Interviewer: The target is an ASCH domain-containing protein: MSYFYDTFMGYRRKQWLRSIHAIEVQTGGSWHRGVINKKLVEGDTLVIYATFPTLDSVACTIDASRLIDTRGEVAAYQQRTINKVEGQGTMIKLSIPIYEVTA

The starting nanobody, numbered sequentially along the chain, is: QVQLVESGGGLVQAGGSLRLSCAASGSLSSYEVMGWYRQAPGKERELVAAIFIGDGSTYYADSVKGRFTISRDNAKNTVYLQMNSLKPEDTAVYYCAAILSDDTLDYWGQGTQVTVSS

Folding the sequences together gives this model.
Amino acid sequence: MSYFYDTFMGYRRKQWLRSIHAIEVQTGGSWHRGVINKKLVEGDTLVIYATFPTLDSVACTIDASRLIDTRGEVAAYQQRTINKVEGQGTMIKLSIPIYEVTA
Amino acid sequence: QVQLVESGGGLVQAGGSLRLSCAASGSLSSYEVMGWYRQAPGKERELVAAIFIGDGSTYYADSVKGRFTISRDNAKNTVYLQMNSLKPEDTAVYYCAAILSDDTLDYWGQGTQVTVSS
Repeated sequence: MSYFYDTFMGYRRKQWLRSIHAIEVQTGGSWHRGVINKKLVEGDTLVIYATFPTLDSVACTIDASRLIDTRGEVAAYQQRTINKVEGQGTMIKLSIPIYEVTA
Repeated sequence: QVQLVESGGGLVQAGGSLRLSCAASGSLSSYEVMGWYRQAPGKERELVAAIFIGDGSTYYADSVKGRFTISRDNAKNTVYLQMNSLKPEDTAVYYCAAILSDDTLDYWGQGTQVTVSS
């Protein structure tokens, strides 16, 4: 049914993951750069974990996340609503499934 | 609910070692990530080490790489932070933290004081 072999798709997912340089989150109209703690491929899904030390000491609502590629361009954007309290650390997990869609 | 209890803090001379323990309520398999934060006076809370429960991989802040080791004991539902070659700069309150699967909320303990004297 699939056009591409699983091993080919697996290498593409790793290649996509390597192209991600940074993750940022938006709160109060401003973007904050995170620290990527882990990134991996699980099955058909790219998984990225990141923490945001500059936000750990403040209460805020995170409205969006975005990925920055190795060229410095915005690669992806996602609206979110994460309400964090003062003094709470937040680790954001991004799960991005990448798979072939066929008829 | 999630309960995290830290222990093992104290006063130690520079170059010494301490092992922190974090006992978690319930099974560790309920968590996606467990880790240790620290906060020194006047500083932001910093993630120093984390263990990803599903595959056992780890993360360390650059300031502690090679000196600190995070590990787990699933039978005791406990995560450890072995701190070697301690420096006065490691003086802080250390907090155990945990994240449940499919959640971004940190659960944390009350903290344990580590003081490193020269």

Designer: Every structure and binding effect here is computed rather than measured.

Interviewer: The first round makes mutations F52L and D55V in the binder's CDR2. F52 rests against target K38 and Y49, and D55 forms a salt bridge with K38. Is this a worse binder than the starting design, our reference?

Designer: Yes, it is predicted to bind worse, with no reliable pose. An aromatic ring and a charge pair go together, so either loss could be responsible.

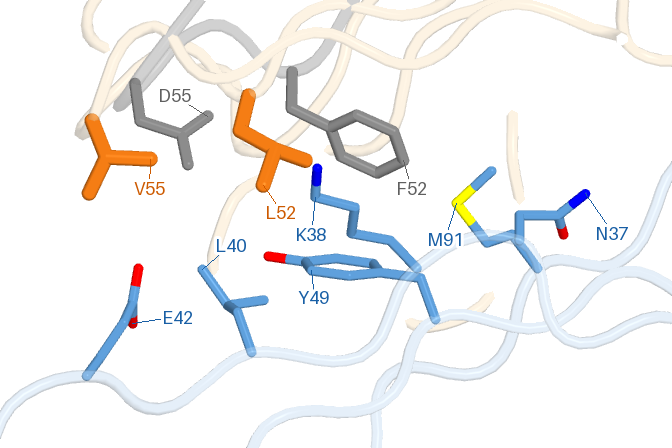
F52L and D55V near target K38 and Y49, with old side chains gray, new ones orange and target residues blue. The close-ups each come from a single predicted structure, whose polar contacts are dashed; the discussion ignores those that don't recur across predictions.

Interviewer: If the reference acquires only D55R, reversing the charge that pairs with target K38, which way does binding move?

Designer: Downward, most likely. Its placement is uncertain, but arginine beside that lysine would plausibly turn attraction into repulsion.

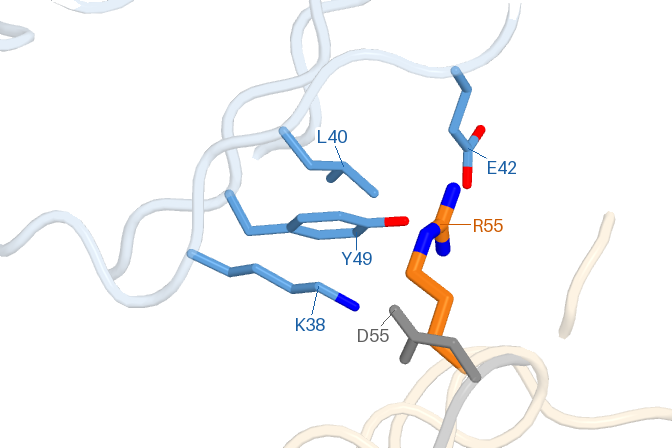
D55R laid onto the earlier design's pose, near target K38, L40, E42 and Y49.

Interviewer: F52R replaces the ring against target K38 and Y49, and T104I changes a CDR3 residue that only grazes the target around I82 and M91. Does this variant bind more tightly?

Designer: No, predicted binding is far weaker, and no convincing pose emerges. Another positive charge near K38 may be unwelcome, though the two mutations aren't separated.

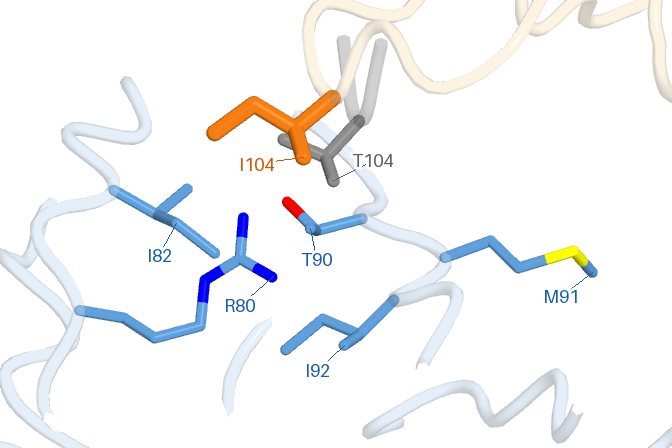
T104I laid onto the earlier design's pose, near target R80, I82 and M91.

Interviewer: F52Y adds a hydroxyl to that ring, and Y59N replaces a CDR2 tyrosine lying against target N37. Better or worse?

Designer: A much worse binder, by prediction, with no dependable pose. The hydroxyl may not fit, or the smaller asparagine may give up useful packing.

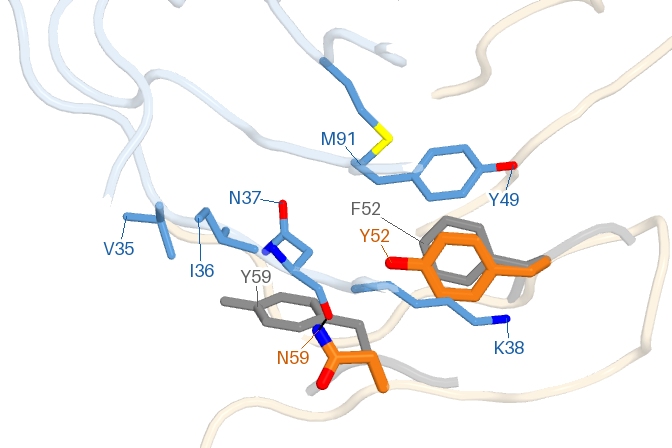
F52Y and Y59N near target N37, K38 and Y49.

Interviewer: Is the binder worse with F52H alone, changing the ring that meets target K38 and Y49?

Designer: Yes, it is expected to bind far worse, again without a trustworthy pose. This isolates position 52. I infer that the lysine's hydrocarbon stem and the tyrosine favor phenylalanine's nonpolar ring over a smaller, polar one.

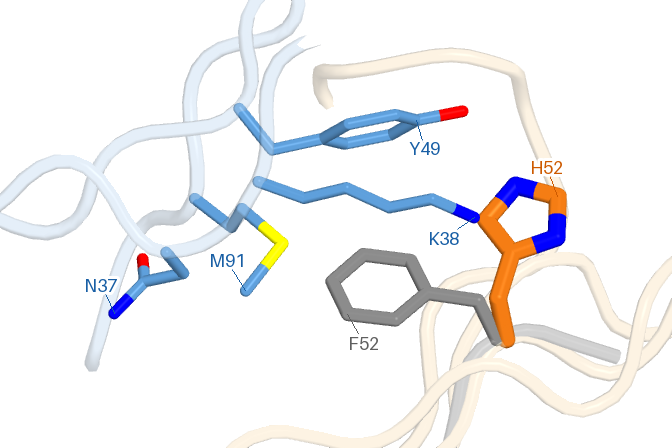
F52H laid onto the earlier design's pose, near target K38 and Y49.

Interviewer: Suppose the reference takes T104F, where threonine just skims the target. Where does binding go?

Designer: Probably nowhere; the prediction stays flat. The ring settles against target R80, I82 and I92, so there appears to be room, but filling it brings no clear benefit. The starting design remains the reference.

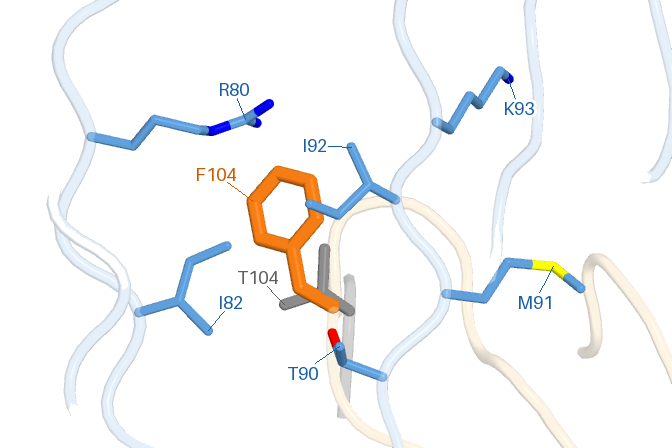
T104F near target R80, I82 and I92.

Interviewer: Next come D55R, S57D and D106L together. Binder D55 pairs with target K38, S57 hydrogen-bonds to that lysine, and D106 in CDR3 touches target G89. Is binding tighter?

Designer: Yes, it is predicted to be much tighter, and this becomes the reference. D57 takes over the K38 salt bridge. R55 pairs with target E42, lies against L40 and Y49, and hydrogen-bonds to Y49. L106 packs against target G89 and T90, with a backbone-to-backbone hydrogen bond to G89. Binder T58 also gains a backbone hydrogen bond to K38.

D55R alone was unfavorable, so perhaps the arginine helps only once another acid attends to K38. No single mutation can claim the gain.

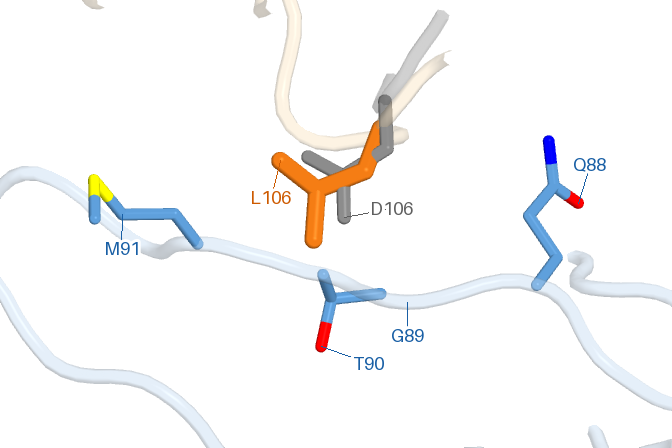
D106L near target G89, T90 and M91.

Interviewer: Now E32K, R55K and Y59R. Binder E32, in CDR1, pairs with target K93 and hydrogen-bonds to Y49. R55 holds target E42 and Y49, and Y59 hydrogen-bonds to N37. Better or worse than the new reference?

Designer: Much worse in the prediction, which finds no reliable pose. Adding positive charge opposite target K93 and K38 is a plausible cause, and lysine may not reproduce arginine's contacts.

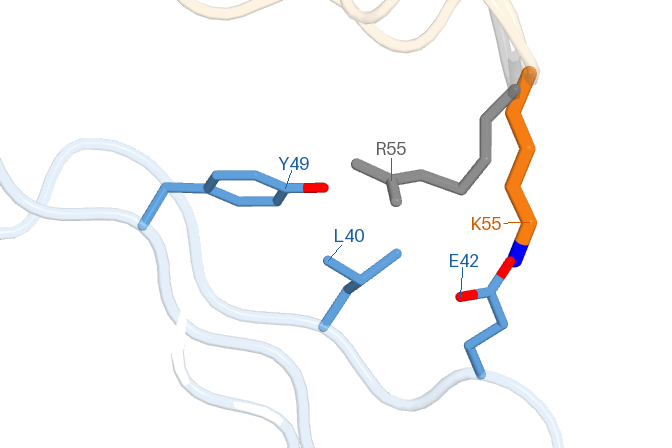
R55K laid onto the earlier design's pose, near target L40, E42 and Y49.

Interviewer: E32A, D57G and L106S shrink the binder residues that meet target Y49 and K93, K38, and G89 and T90, respectively. Is that a worse binder?

Designer: Yes, predicted binding is far worse. A32 and S106 scarcely reach the target, G57 has no steady contact, and binder R55 loses hold of target Y49. Some contacts appear elsewhere, but they probably can't make up for two salt bridges and the leucine's packing.

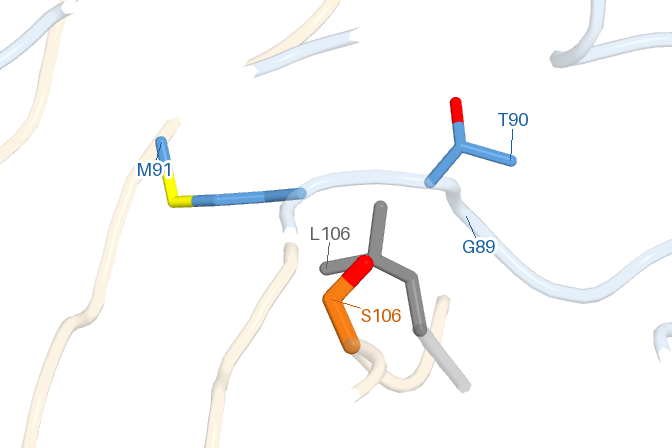
L106S near target G89, T90 and M91.

Interviewer: Binder T104 now touches target I82 and shares a backbone hydrogen bond with M91. Which way would T104D move binding?

Designer: Most likely it stays flat. Aspartate keeps both contacts, which makes sense for a bond made by the main chain, and forms no salt bridge here. The reference stands.

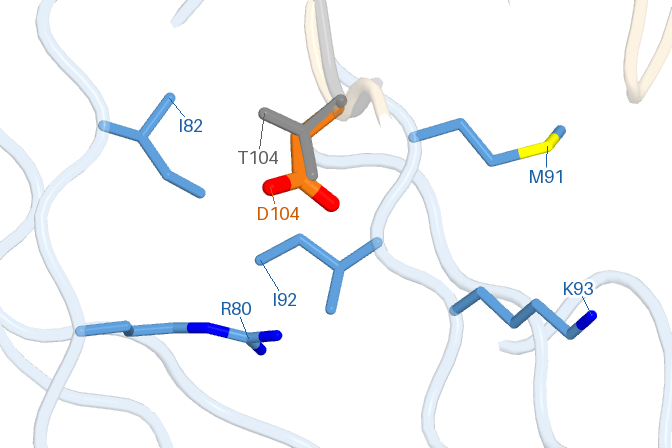
T104D near target R80, I82 and M91.

Interviewer: Y59P replaces the tyrosine bonded to target N37, and L105V shortens a CDR3 leucine lying against target K84 and Q88. Does the variant bind more tightly?

Designer: No, it is modelled as far weaker, with no convincing pose. Proline could distort the backbone next to binder D57 and T58, or valine could fit poorly.

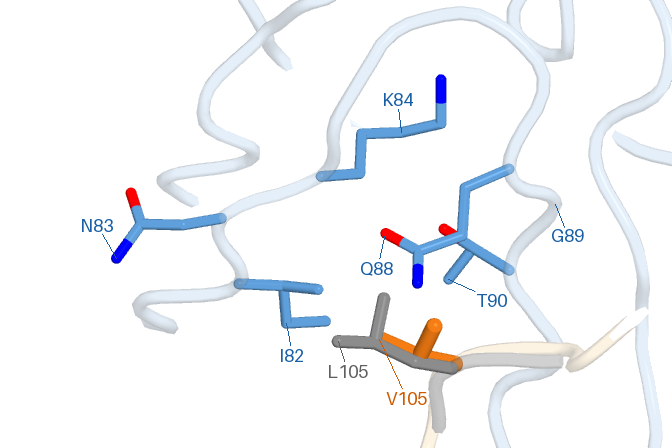
L105V near target I82, K84 and Q88.

Interviewer: Does D57K, at the aspartate paired with target K38, make a better or a worse binder?

Designer: A far worse one, as computed. K57 hardly meets K38, and binder R55 now sits near the like charge of target K93. This single mutation suggests that K38 needs an opposite charge here.

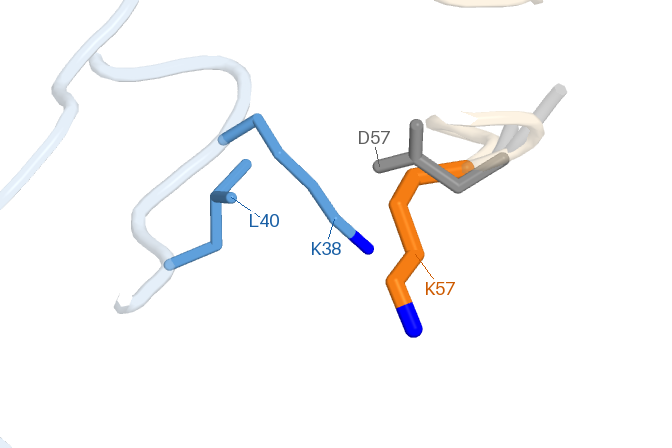
D57K near target K38 and L40.

Interviewer: Binder T58 hydrogen-bonds to target K38 through its backbone. Is the binder worse after T58Y?

Designer: Yes, it is predicted to bind worse. That bond disappears, and tyrosine only brushes K38. The bulky ring may shift the main chain, so even a backbone contact can depend on the side chain.

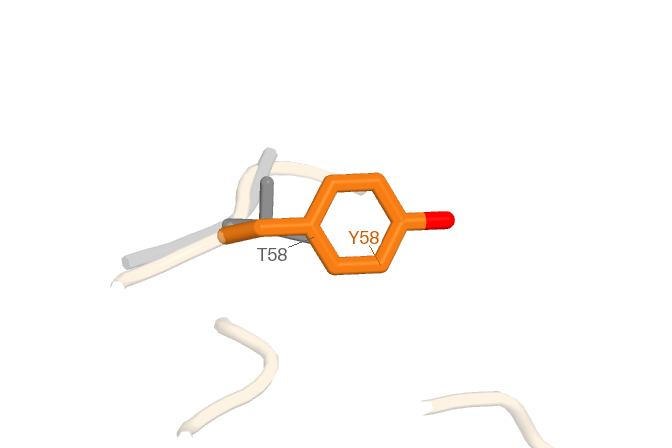
T58Y, with no target residue close enough to be drawn.

Interviewer: I99 in CDR3 rests on target M91. If the reference acquires I99V, where does binding head?

Designer: Upward, most likely, and this variant becomes the reference. Valine makes less contact with M91, while binder E32 gains packing against target K93. Those contacts don't really explain the improvement.

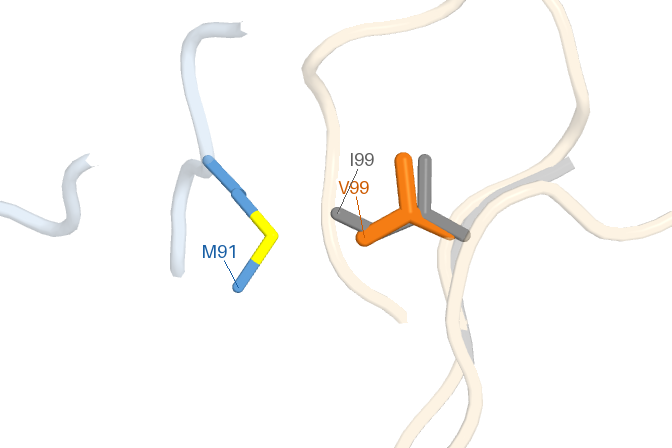
I99V near target M91.

Interviewer: Now Y59E comes with T104D. Binder Y59 touches target N37, while T104 lies against target I82 and I92 and bonds to the M91 backbone. Is binding tighter?

Designer: Yes, the prediction is tighter, and both mutations join the reference. E59 adds a second salt bridge to target K38, and D104 pairs with target R80 while keeping its backbone bond. Binder framework residue Y37 also gains contacts with target N37 and T51. Both acids seem to complement a basic surface. T104D was neutral on an earlier reference, so its value may depend on the surrounding residues.

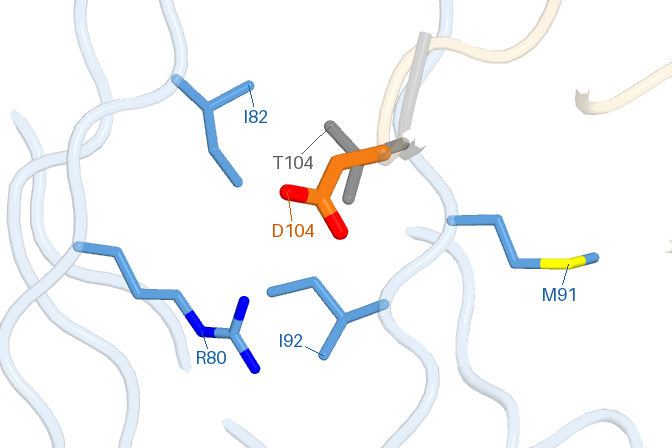
T104D near target R80, I82 and M91.

Interviewer: D104L replaces the aspartate that now pairs with target R80 and touches I82. Better or worse?

Designer: Much worse, by prediction. The backbone bond to target M91 survives, but the salt bridge and I82 packing go, as do framework contacts with target N37 and T51. Position 104 tolerated changes earlier, when it made no salt bridge; in this arrangement its charge appears to matter.

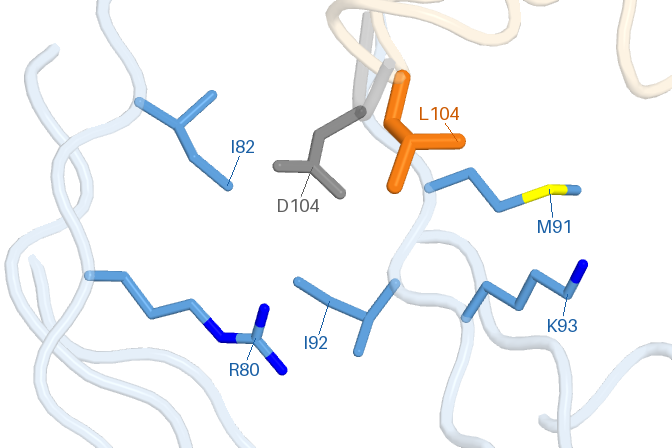
D104L near target R80, I82 and M91.

Interviewer: Binder L105 lies against target K84 and Q88. Is the binder worse after L105Y?

Designer: Yes, it is expected to be far worse. Tyrosine keeps those contacts, reaches target I82 and hydrogen-bonds to the N83 backbone. However, binder Y37 loses target N37 and T51, and binder T58 loses its bond to K38. The larger ring may gain locally by nudging the whole binder out of position.

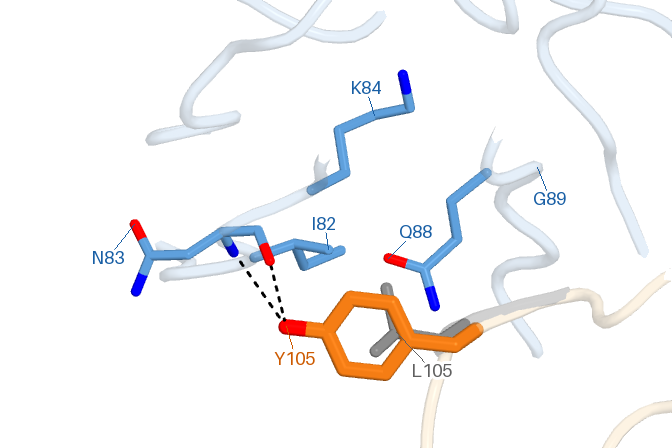
L105Y near target I82, N83, K84 and Q88.

Interviewer: What direction does binding take with D57S, which restores serine at the aspartate paired with target K38?

Designer: Downward, in the prediction. Serine barely reaches K38, and the distant bridge between binder D104 and target R80 also goes. Evidently E59 doesn't make the acid at 57 redundant.

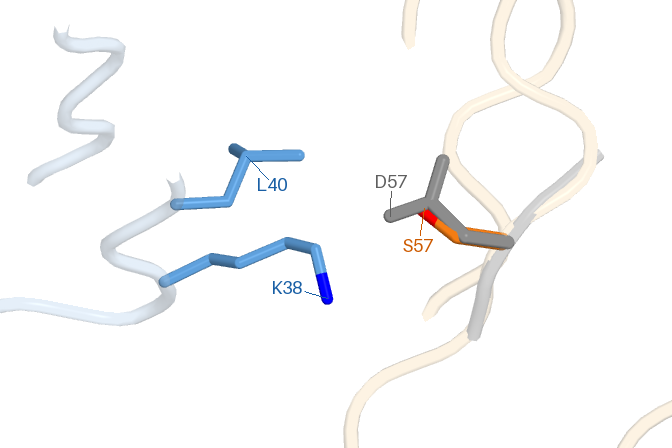
D57S near target K38 and L40.

Interviewer: Take R55D, D104T and L105P. Binder R55 engages target L40, E42 and Y49, D104 pairs with R80, and L105 touches K84 and Q88. Does this bind more tightly?

Designer: No, predicted binding is much weaker. D55 turns to target K38, which already has two acidic partners, leaving E42 and Y49 behind. T104 loses the R80 bridge, and P105 keeps only Q88. Any of these losses could contribute.

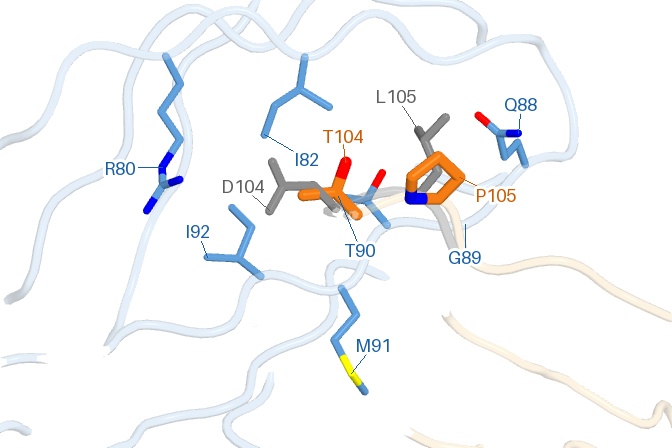
D104T and L105P near target R80, I82 and Q88.

Interviewer: Which design is best overall?

Designer: The reference from round 15, carrying D55R, S57D, Y59E, I99V, T104D and D106L. It is predicted to bind far better than the start, with a confidently modelled interface: QVQLVESGGGLVQAGGSLRLSCAASGSLSSYEVMGWYRQAPGKERELVAAIFIGRGDTEYADSVKGRFTISRDNAKNTVYLQMNSLKPEDTAVYYCAAVLSDDDLLYWGQGTQVTVSS

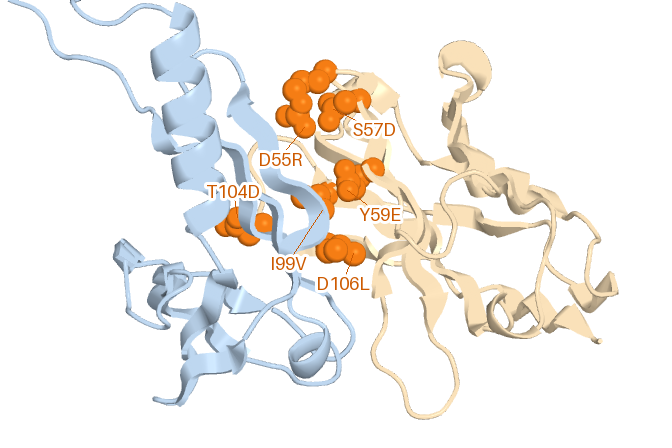
The final complex, with the target pale blue, the binder pale orange and side chains that differ from the start as orange spheres.

Interviewer: What does this target want from a binder?

Designer: The predictions favor acids facing its basic residues: binder D57 and E59 at target K38, E32 at K93, and D104 at R80. The evidence is most direct for D57 and D104. Arginine at binder 55 suits target E42 and Y49, apparently provided that K38 has another acidic partner.

They also favor phenylalanine at binder 52 against target K38 and Y49, and threonine at 58. In CDR3 they prefer valine at 99 and leucines at 105 and 106, with backbone hydrogen bonds from 104 and 106 to target M91 and G89.

Avoid positive charge facing K38, replacing F52, stripping the paired acids, and bulky rings at 58 or 105. Extra contacts at one position are worth little in these predictions if the rest of the interface loosens.